The target is a cytidine deaminase from Xanthomonadales, a type of enzyme that converts cytidine to uridine. The site combines its N-terminal loop and first helix with a strand near its C-terminus.

Target sequence: MPFHPDDDRLIELAQSALQHSHAPYSGFHVGAALLSASGQLHSGCNVESAAYPLTSCAERAAVTAAVRAEGSSLRIVRAVVLARSDGQDRAASPCGGCRQLLWEFGHALQVVFRGADGELQCLPIDALLPAAFGLPR

The starting design is an 81-residue minibinder: MLSKEEFIRLGKEALKKLGYDPNKYELVAARFEEVEGGPDEWRLYFQDKKDPSLVLILFVDAETGELDPNDPMRVLRIKYN

Folding the sequences together gives this model.
């Protein structure tokens, strides 16, 4: 099935999350929403800091919330990542670190995000991540 | 609650208003959503008949059958690769 009937809920949740984003330095507001295998929804937004290592991406915040709610047995089946700046929807895909983090909670999870062409698209996480640790070439 | 035929009719009318040819799309899912602080909605999933990877999701007011022209999320176009 090329779609999931909860994608509208996930997109709404990611959109709501980014509205609370703290991005005073870049103005780039990001929201993430996750659907767990248990059927629960979780979200997060980016939080920027002048102390660069303390800056947190939306996906990391969402995974943290999901683990707090469901514990270490968490499995993620779908994620949505959305971004806005200057009142406009922007292209955004998970960064490399967040791709690895999401993958660890679901090797087959699907990600909805806005590509460079301005269109929403859905791809499996492994299509966004270089070859996993230790996989043969 | 609306019948399947009524969902199809309202969804096709909404597609026309957005500038889509409703004959190119098939309703493949519909979900009723009780919305806190706003009107309840139908979430209508229309799949392109010639390109099954393309889905439109319409957020339709469950009482009026209309799209909210002020909602930037009233229609979502998603490519499932």
């Amino acid at each position: 099935m090329p779609f999931h009937p909860d994608d509208d809920r996930l997109i709404e949740l990611a959109q709501s999350a980014l509205q609370h984003s703290h991005a005073p330095y870049s103005g780039f507001h990001v929201g993430a929403a996750l659907l767990s295998a248990s059927g629960q929804l979780h979200s997060g937004c980016n939080v920027e800091s002048a102390a660069y290592p303390l800056t947190s991406c939306a996906e990391r915040a969402a995974v943290t919330a999901a683990v707090r709610a469901e514990g270490s047995s968490l499995r993620i089946v779908r994620a949505v990542v959305l971004a806005r700046s200057d009142g406009q929807d922007r292209a955004a895909s998970p960064c490399g670190g967040c791709r690895q983090l999401l993958w660890e909670f679901g090797h087959a999870l699907q990600v909805v995000f806005r590509g460079a062409d301005g269109e929403l698209q859905c791809l499996p996480i492994d299509a966004l991540l270089p070859a996993a640790f230790g996989l043969p070439r | 609650m609306l019948s399947k035929e009524e969902f199809i009719r309202l969804g096709k009318e909404a597609l026309k208003k957005l500038g889509y040819d409703p004959n190119k799309y098939e309703l493949v899912a519909a979900r009723f959503e009780e919305v806190e602080g706003g009107p309840d909605e139908w979430r209508l999933y229309f799949q392109d008949k010639k390109d099954p990877s393309l889905v439109l999701i319409l957020f339709v007011d469950a009482e009026t059958g209309e799209l909210d022209p002020n909602d930037p999320m009233r229609v979502l176009r998603i490519k499932y690769n």

All structures and binding outcomes here are predicted by computation, not measured in a laboratory.

## Candidate 1

How does the starting design fare with A to H at position 29 (strand 1), Y to F at position 45 (strand 2) and N to V at position 81 (the C-terminus)?

Prediction: The candidate scores above it and becomes the running best. H29 keeps alanine's contact with target F3 and also reaches P5. F45 gives up tyrosine's hydrogen bonds and P5 contact, resting against target F3 and D8. V81 loses a hydrogen bond to target Q121 but retains the backbone bond to C122 and packing against L123. Nonpolar packing may outweigh the lost bonds, though no mutation can be credited alone.

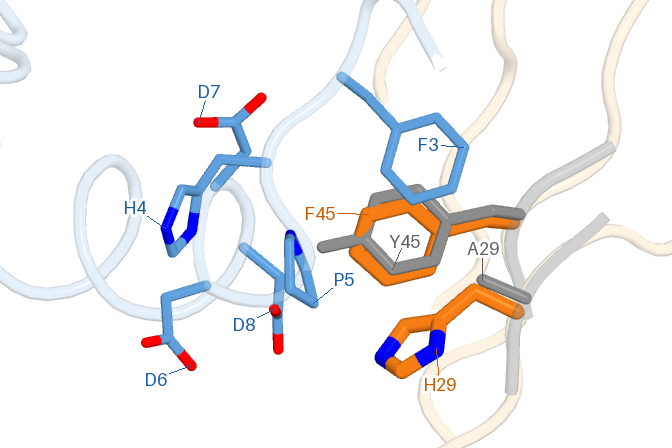
Mutations at 29 and 45 near target F3, P5 and D8, with old side chains gray, new ones orange and target residues blue. Dashes in these pictures mark polar contacts in a single prediction; the discussion ignores those that don't recur across predictions.

## Candidate 2

What follows from E to A at position 33 (strand 1), F to H at position 59 (strand 3) and I to V at position 78 (strand 4)?

Prediction: This scores below the running best. A33 forfeits the salt bridge to target R9, H59 loses phenylalanine's contact with D8, and the shorter V78 reaches L120 but no longer Q121. Removing repulsion near target E12 apparently does not compensate.

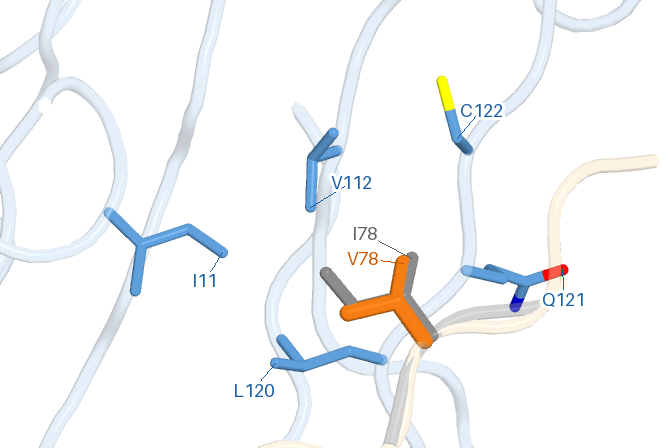
I to V at position 78, with target L120 and Q121.

## Candidate 3

What about E to M at position 33 with I to L at position 78?

Prediction: The result falls far below the running best, with no reliable binding pose, so new contacts cannot be read. Methionine cannot form the salt bridge to target R9, but neither could alanine, which left a pose intact. Leucine's different branching may fit poorly against target L120 and Q121.

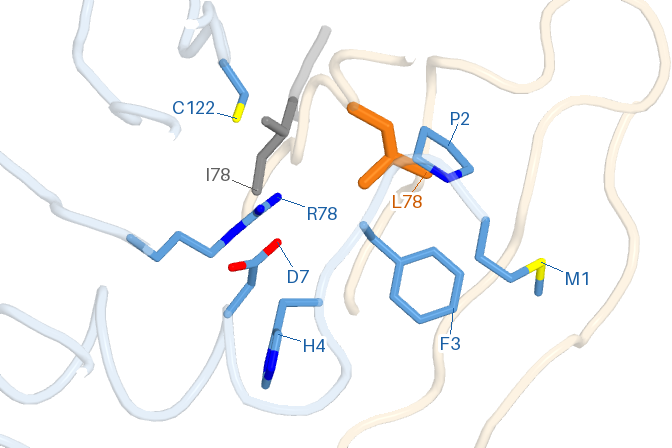
I to L at position 78, overlaid on the earlier pose near target F3 and C122.

## Candidate 4

Where do R to L at position 31 (strand 1) and I to V at position 57 (strand 3) leave the design?

Prediction: It lands far below the running best, its placement uncertain. Binder R31 forms a salt bridge with target D8 and a hydrogen bond to the P5 backbone, and leucine can make neither. Valine also shortens a side chain resting on D8.

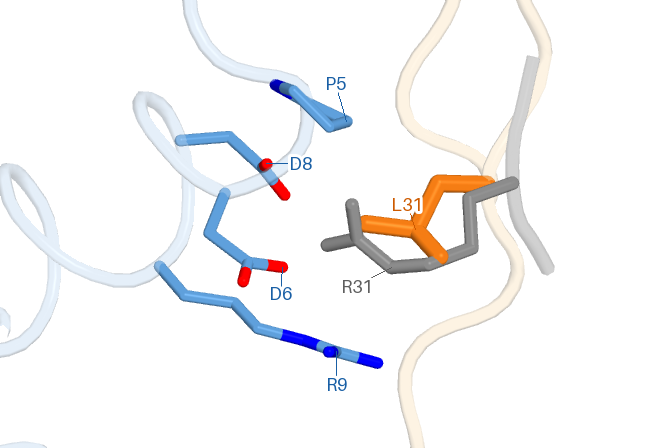
R to L at position 31, overlaid on the earlier pose near target P5, D8 and R9.

## Candidate 5

What comes of E to I at position 33, plus R to A at position 43 and Q to L at position 47 in strand 2?

Prediction: The candidate scores far below the running best and has no dependable pose. The mutations remove the charges that pair binder E33 with target R9 and binder R43 with D8 and E12. Q47 only grazes target P2, so the salt bridges seem the likelier loss.

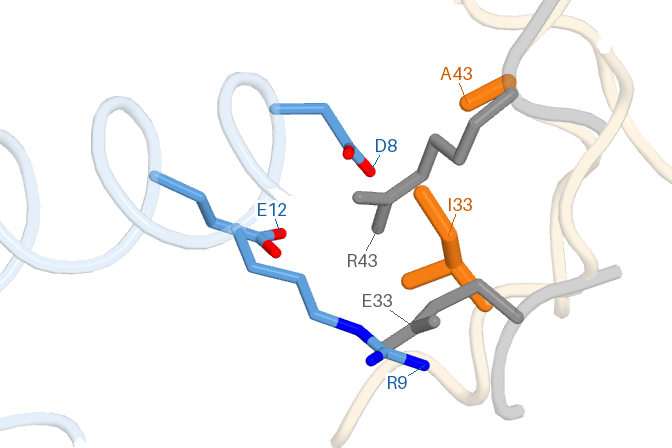
Mutations at 33 and 43, overlaid on the earlier pose near target D8, R9 and E12.

## Candidate 6

How do H to M at position 29, M to V at position 73 (a loop) and R to W at position 77 (strand 4) fare?

Prediction: Together they score far below the running best, without a settled pose. In the running best, H29 meets target F3 and P5, M73 lies across I11, E12 and Q15, and R77 pairs with E119. Valine has less reach and tryptophan lacks the charge, so either could contribute.

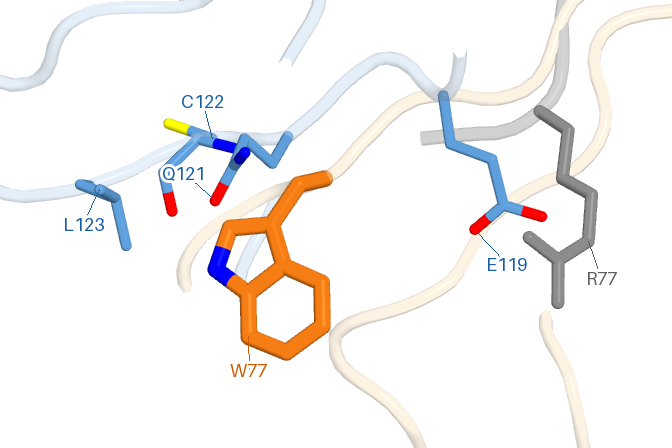
R to W at position 77, overlaid on the earlier pose near target E119.

## Candidate 7

What if R to L at position 31 accompanies Y to M at position 80 (strand 4)?

Prediction: The pair scores far below the running best, and no clear pose emerges. Besides losing R31's polar contacts, the binder gives up a ring that nestles against target P2, F3 and C122 and a hydroxyl that can bond to D7.

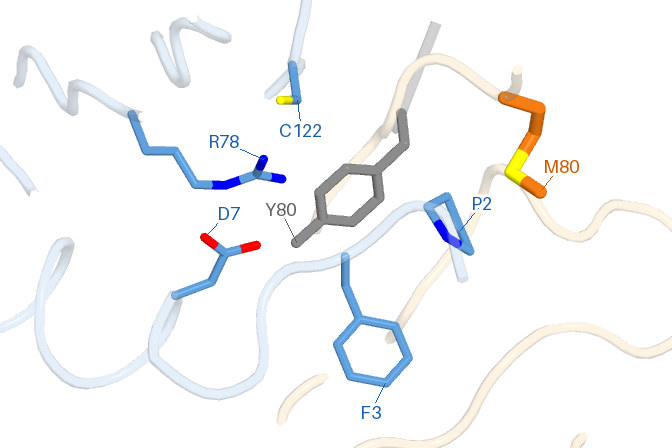
Y to M at position 80, overlaid on the earlier pose near target P2, F3 and D7.

## Candidate 8

What is the effect of F to Y at position 45 with M to I at position 73?

Prediction: This design sits far below the running best and cannot be placed reliably. Position 45 faces target F3 and D8 and accommodates tyrosine in the starting design. Suspicion therefore leans toward isoleucine, which may not span target I11, E12 and Q15 as flexible methionine does.

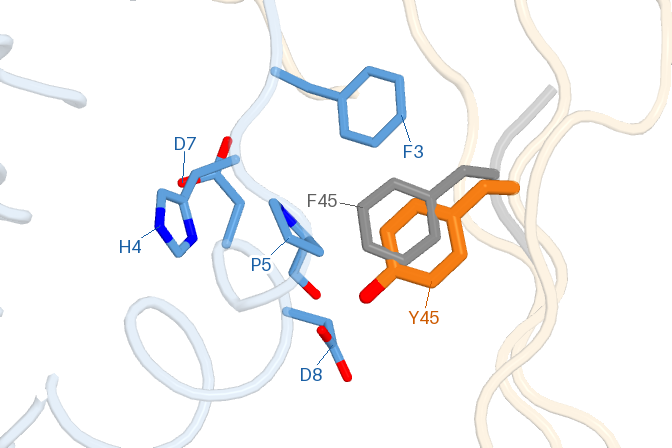
F to Y at position 45, overlaid on the earlier pose near target F3 and D8.

## Candidate 9

How does R to L at position 31 combine with R to F at position 43?

Prediction: It scores far below the running best, with the pose unresolved. Both arginines pair with target D8, and R43 also with E12. Hydrophobic replacements would leave these acids without their positive partners.

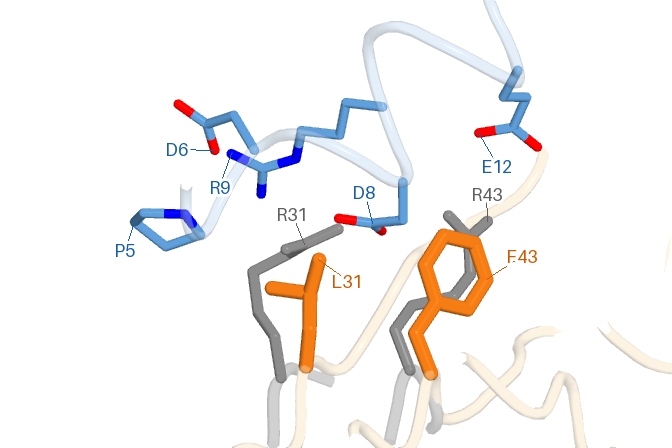
Mutations at 31 and 43, overlaid on the earlier pose near target D8 and E12.

## Candidate 10

What do the loop mutations K to T at position 50, M to I at position 73 and V to Q at position 81 bring?

Prediction: They put the candidate far below the running best, with no trustworthy pose. K50 has no lasting target contact to lose. Glutamine adds polarity beside target L123, yet the similar asparagine sits there in the starting design, so losing M73's helix packing is again plausible.

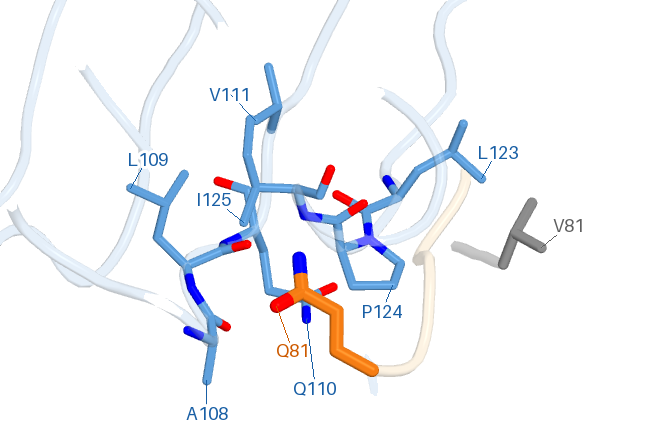
V to Q at position 81, overlaid on the earlier pose near target L123 and P124.

## Candidate 11

What happens with R to N at position 43, F to M at position 45 and I to W at position 78?

Prediction: The candidate scores far below the running best and finds no convincing pose. Asparagine cannot replace the salt bridges to target D8 and E12, methionine removes the ring against F3, and tryptophan may crowd L120 and Q121.

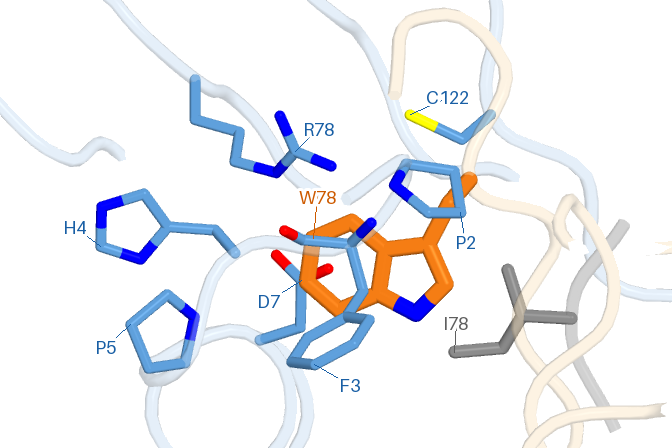
I to W at position 78, overlaid on the earlier pose near target F3 and C122.

## Candidate 12

How about R to A at position 31, L to V at position 76 (strand 4) and V to N at position 81?

Prediction: Far below the running best is where this scores, its pose in doubt. Alanine, like leucine, cannot supply R31's bonds to target P5 and D8. Valine shortens the side chain touching I11 and L120, while asparagine restores the starting residue beside L123.

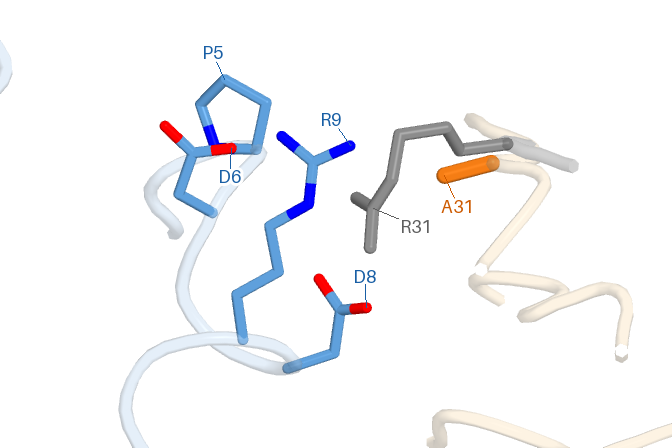
R to A at position 31, overlaid on the earlier pose near target P5 and D8.

## Candidate 13

What results from F to A at position 59 and L to Y at position 76?

Prediction: The design scores far below the running best and lacks a credible pose. Alanine removes the ring lying against target D8, and tyrosine may be too bulky for leucine's place against I11 and L120.

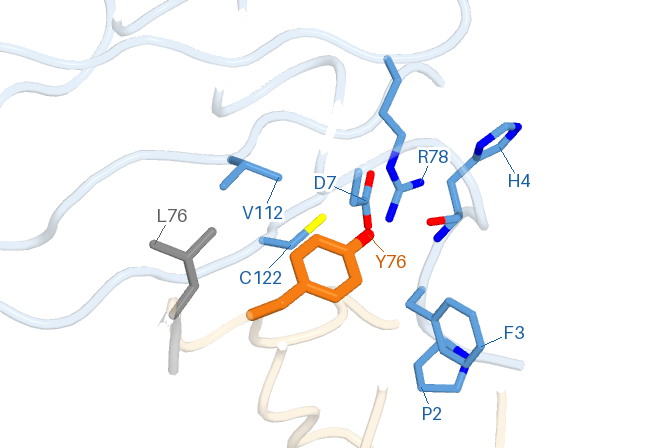
L to Y at position 76, overlaid on the earlier pose near target F3, D7 and V112.

## Candidate 14

Where do H to S at position 29, R to N at position 77 and K to V at position 79 (strand 4) lead?

Prediction: They score far below the running best, leaving the pose undetermined. Serine offers less surface to target F3 and P5, and asparagine has no charge for E119. K79 bonds to target L120 and C122 through its backbone, which valine could also do, but its side-chain packing against Q121 may suffer.

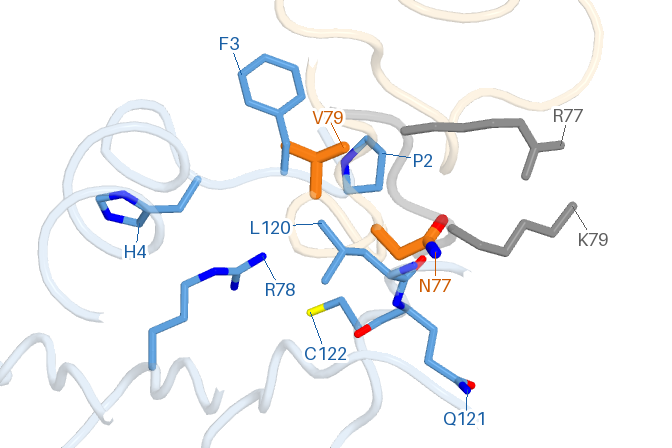
Mutations at 77 and 79, overlaid on the earlier pose near target L120, Q121 and C122.

## Candidate 15

What follows from E to Q at position 41 (strand 2), F to Y at position 45 and I to V at position 57?

Prediction: This candidate scores below the running best. Q41 removes a like charge near target E12 and Y45 gains a hydrogen bond to D8, but V57 now only brushes D8. Elsewhere, new salt bridges reach target D6 and E12, while binder H29 loses F3 and E33 loses its bridge to R9. A pose survives, which points further toward positions 31 and 73 in candidates 4 and 8.

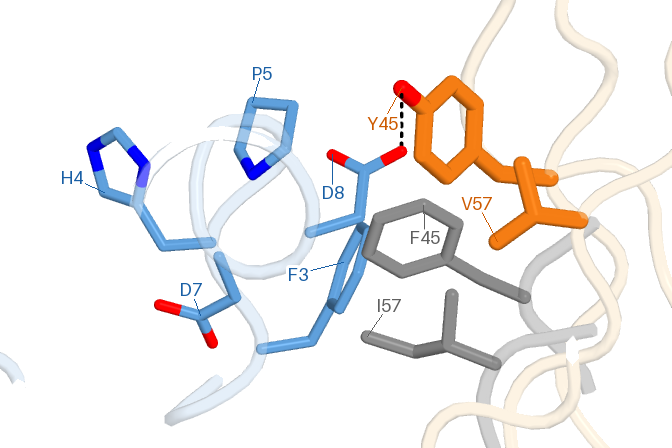
Mutations at 45 and 57, with target F3, P5 and D8.

## Candidate 16

How do E to K at position 36 (a loop) and L to I at position 44 (strand 2) fare?

Prediction: The pair scores above the running best and is carried forward. Neither position touches the target steadily, before or after. Neighboring F45 gains contact with target P5, perhaps through a small shift in the strand, but direct contacts do not explain the improvement.

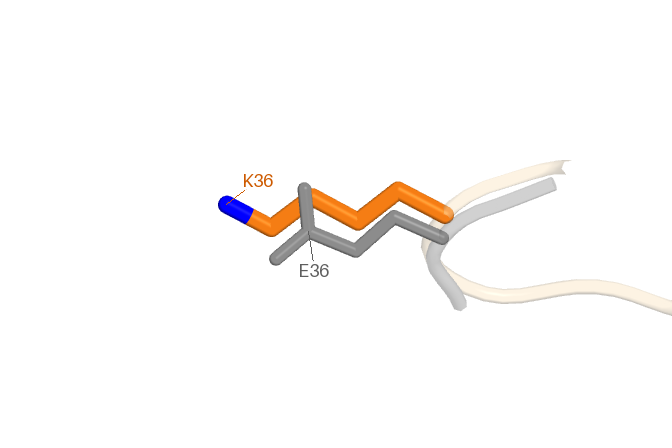
E to K at position 36, with no target residue close enough to draw.

## Candidate 17

What about M to S at position 73, L to E at position 76 and K to Y at position 79?

Prediction: These score far below the new running best, with no well-defined pose. M73 and L76 both cover target I11, a hydrophobic side chain that small serine and charged glutamate probably suit poorly. Tyrosine also changes the side chain against Q121.

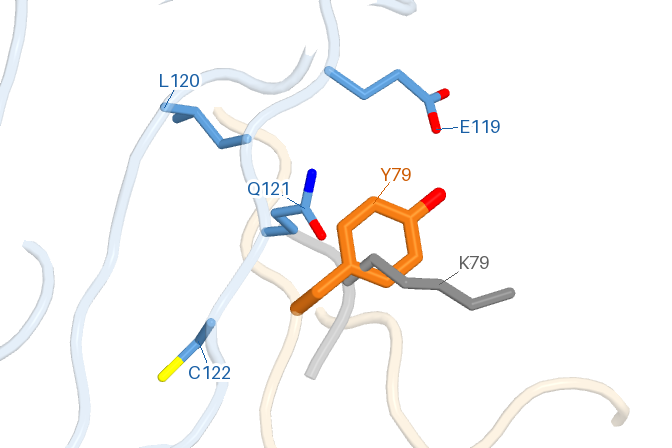
K to Y at position 79, overlaid on the earlier pose near target L120 and Q121.

## What the target wants

The overall best is candidate 16, which also carries candidate 1's mutations. It scores far above the starting design, with a confidently predicted interface.

Final sequence: MLSKEEFIRLGKEALKKLGYDPNKYELVHARFEEVKGGPDEWRIFFQDKKDPSLVLILFVDAETGELDPNDPMRVLRIKYV

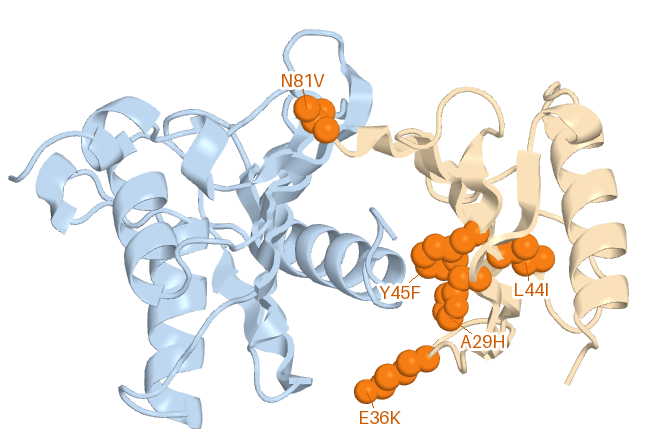
The final complex, with the target pale blue, the binder pale orange and side chains that differ from the start as orange spheres.

Because mutations come in groups, preferences at single positions are inferences. On the target's helix, the predictions favor complementary charges: binder R31 and R43 against D8, R43 also against E12, and E33 against R9. They also favor nonpolar cover, with binder I57 and F59 against D8, and M73 and L76 over I11.

At the target's N-terminal loop, the favored design places the rings of H29, F45 and Y80 against F3, with Y80 also bonding to D7. Along the target's strand, binder K79 and V81 make backbone hydrogen bonds, I78 and V81 pack against L120 and L123 respectively, and R77 pairs with E119.

The predictions argue against neutralizing R31, R43 or R77, replacing M73 with a branched or small residue, and changing the size or shape of L76, I78 or Y80. Extra polar bonds or fewer like charges do not ensure better predicted binding when packing is lost along the way.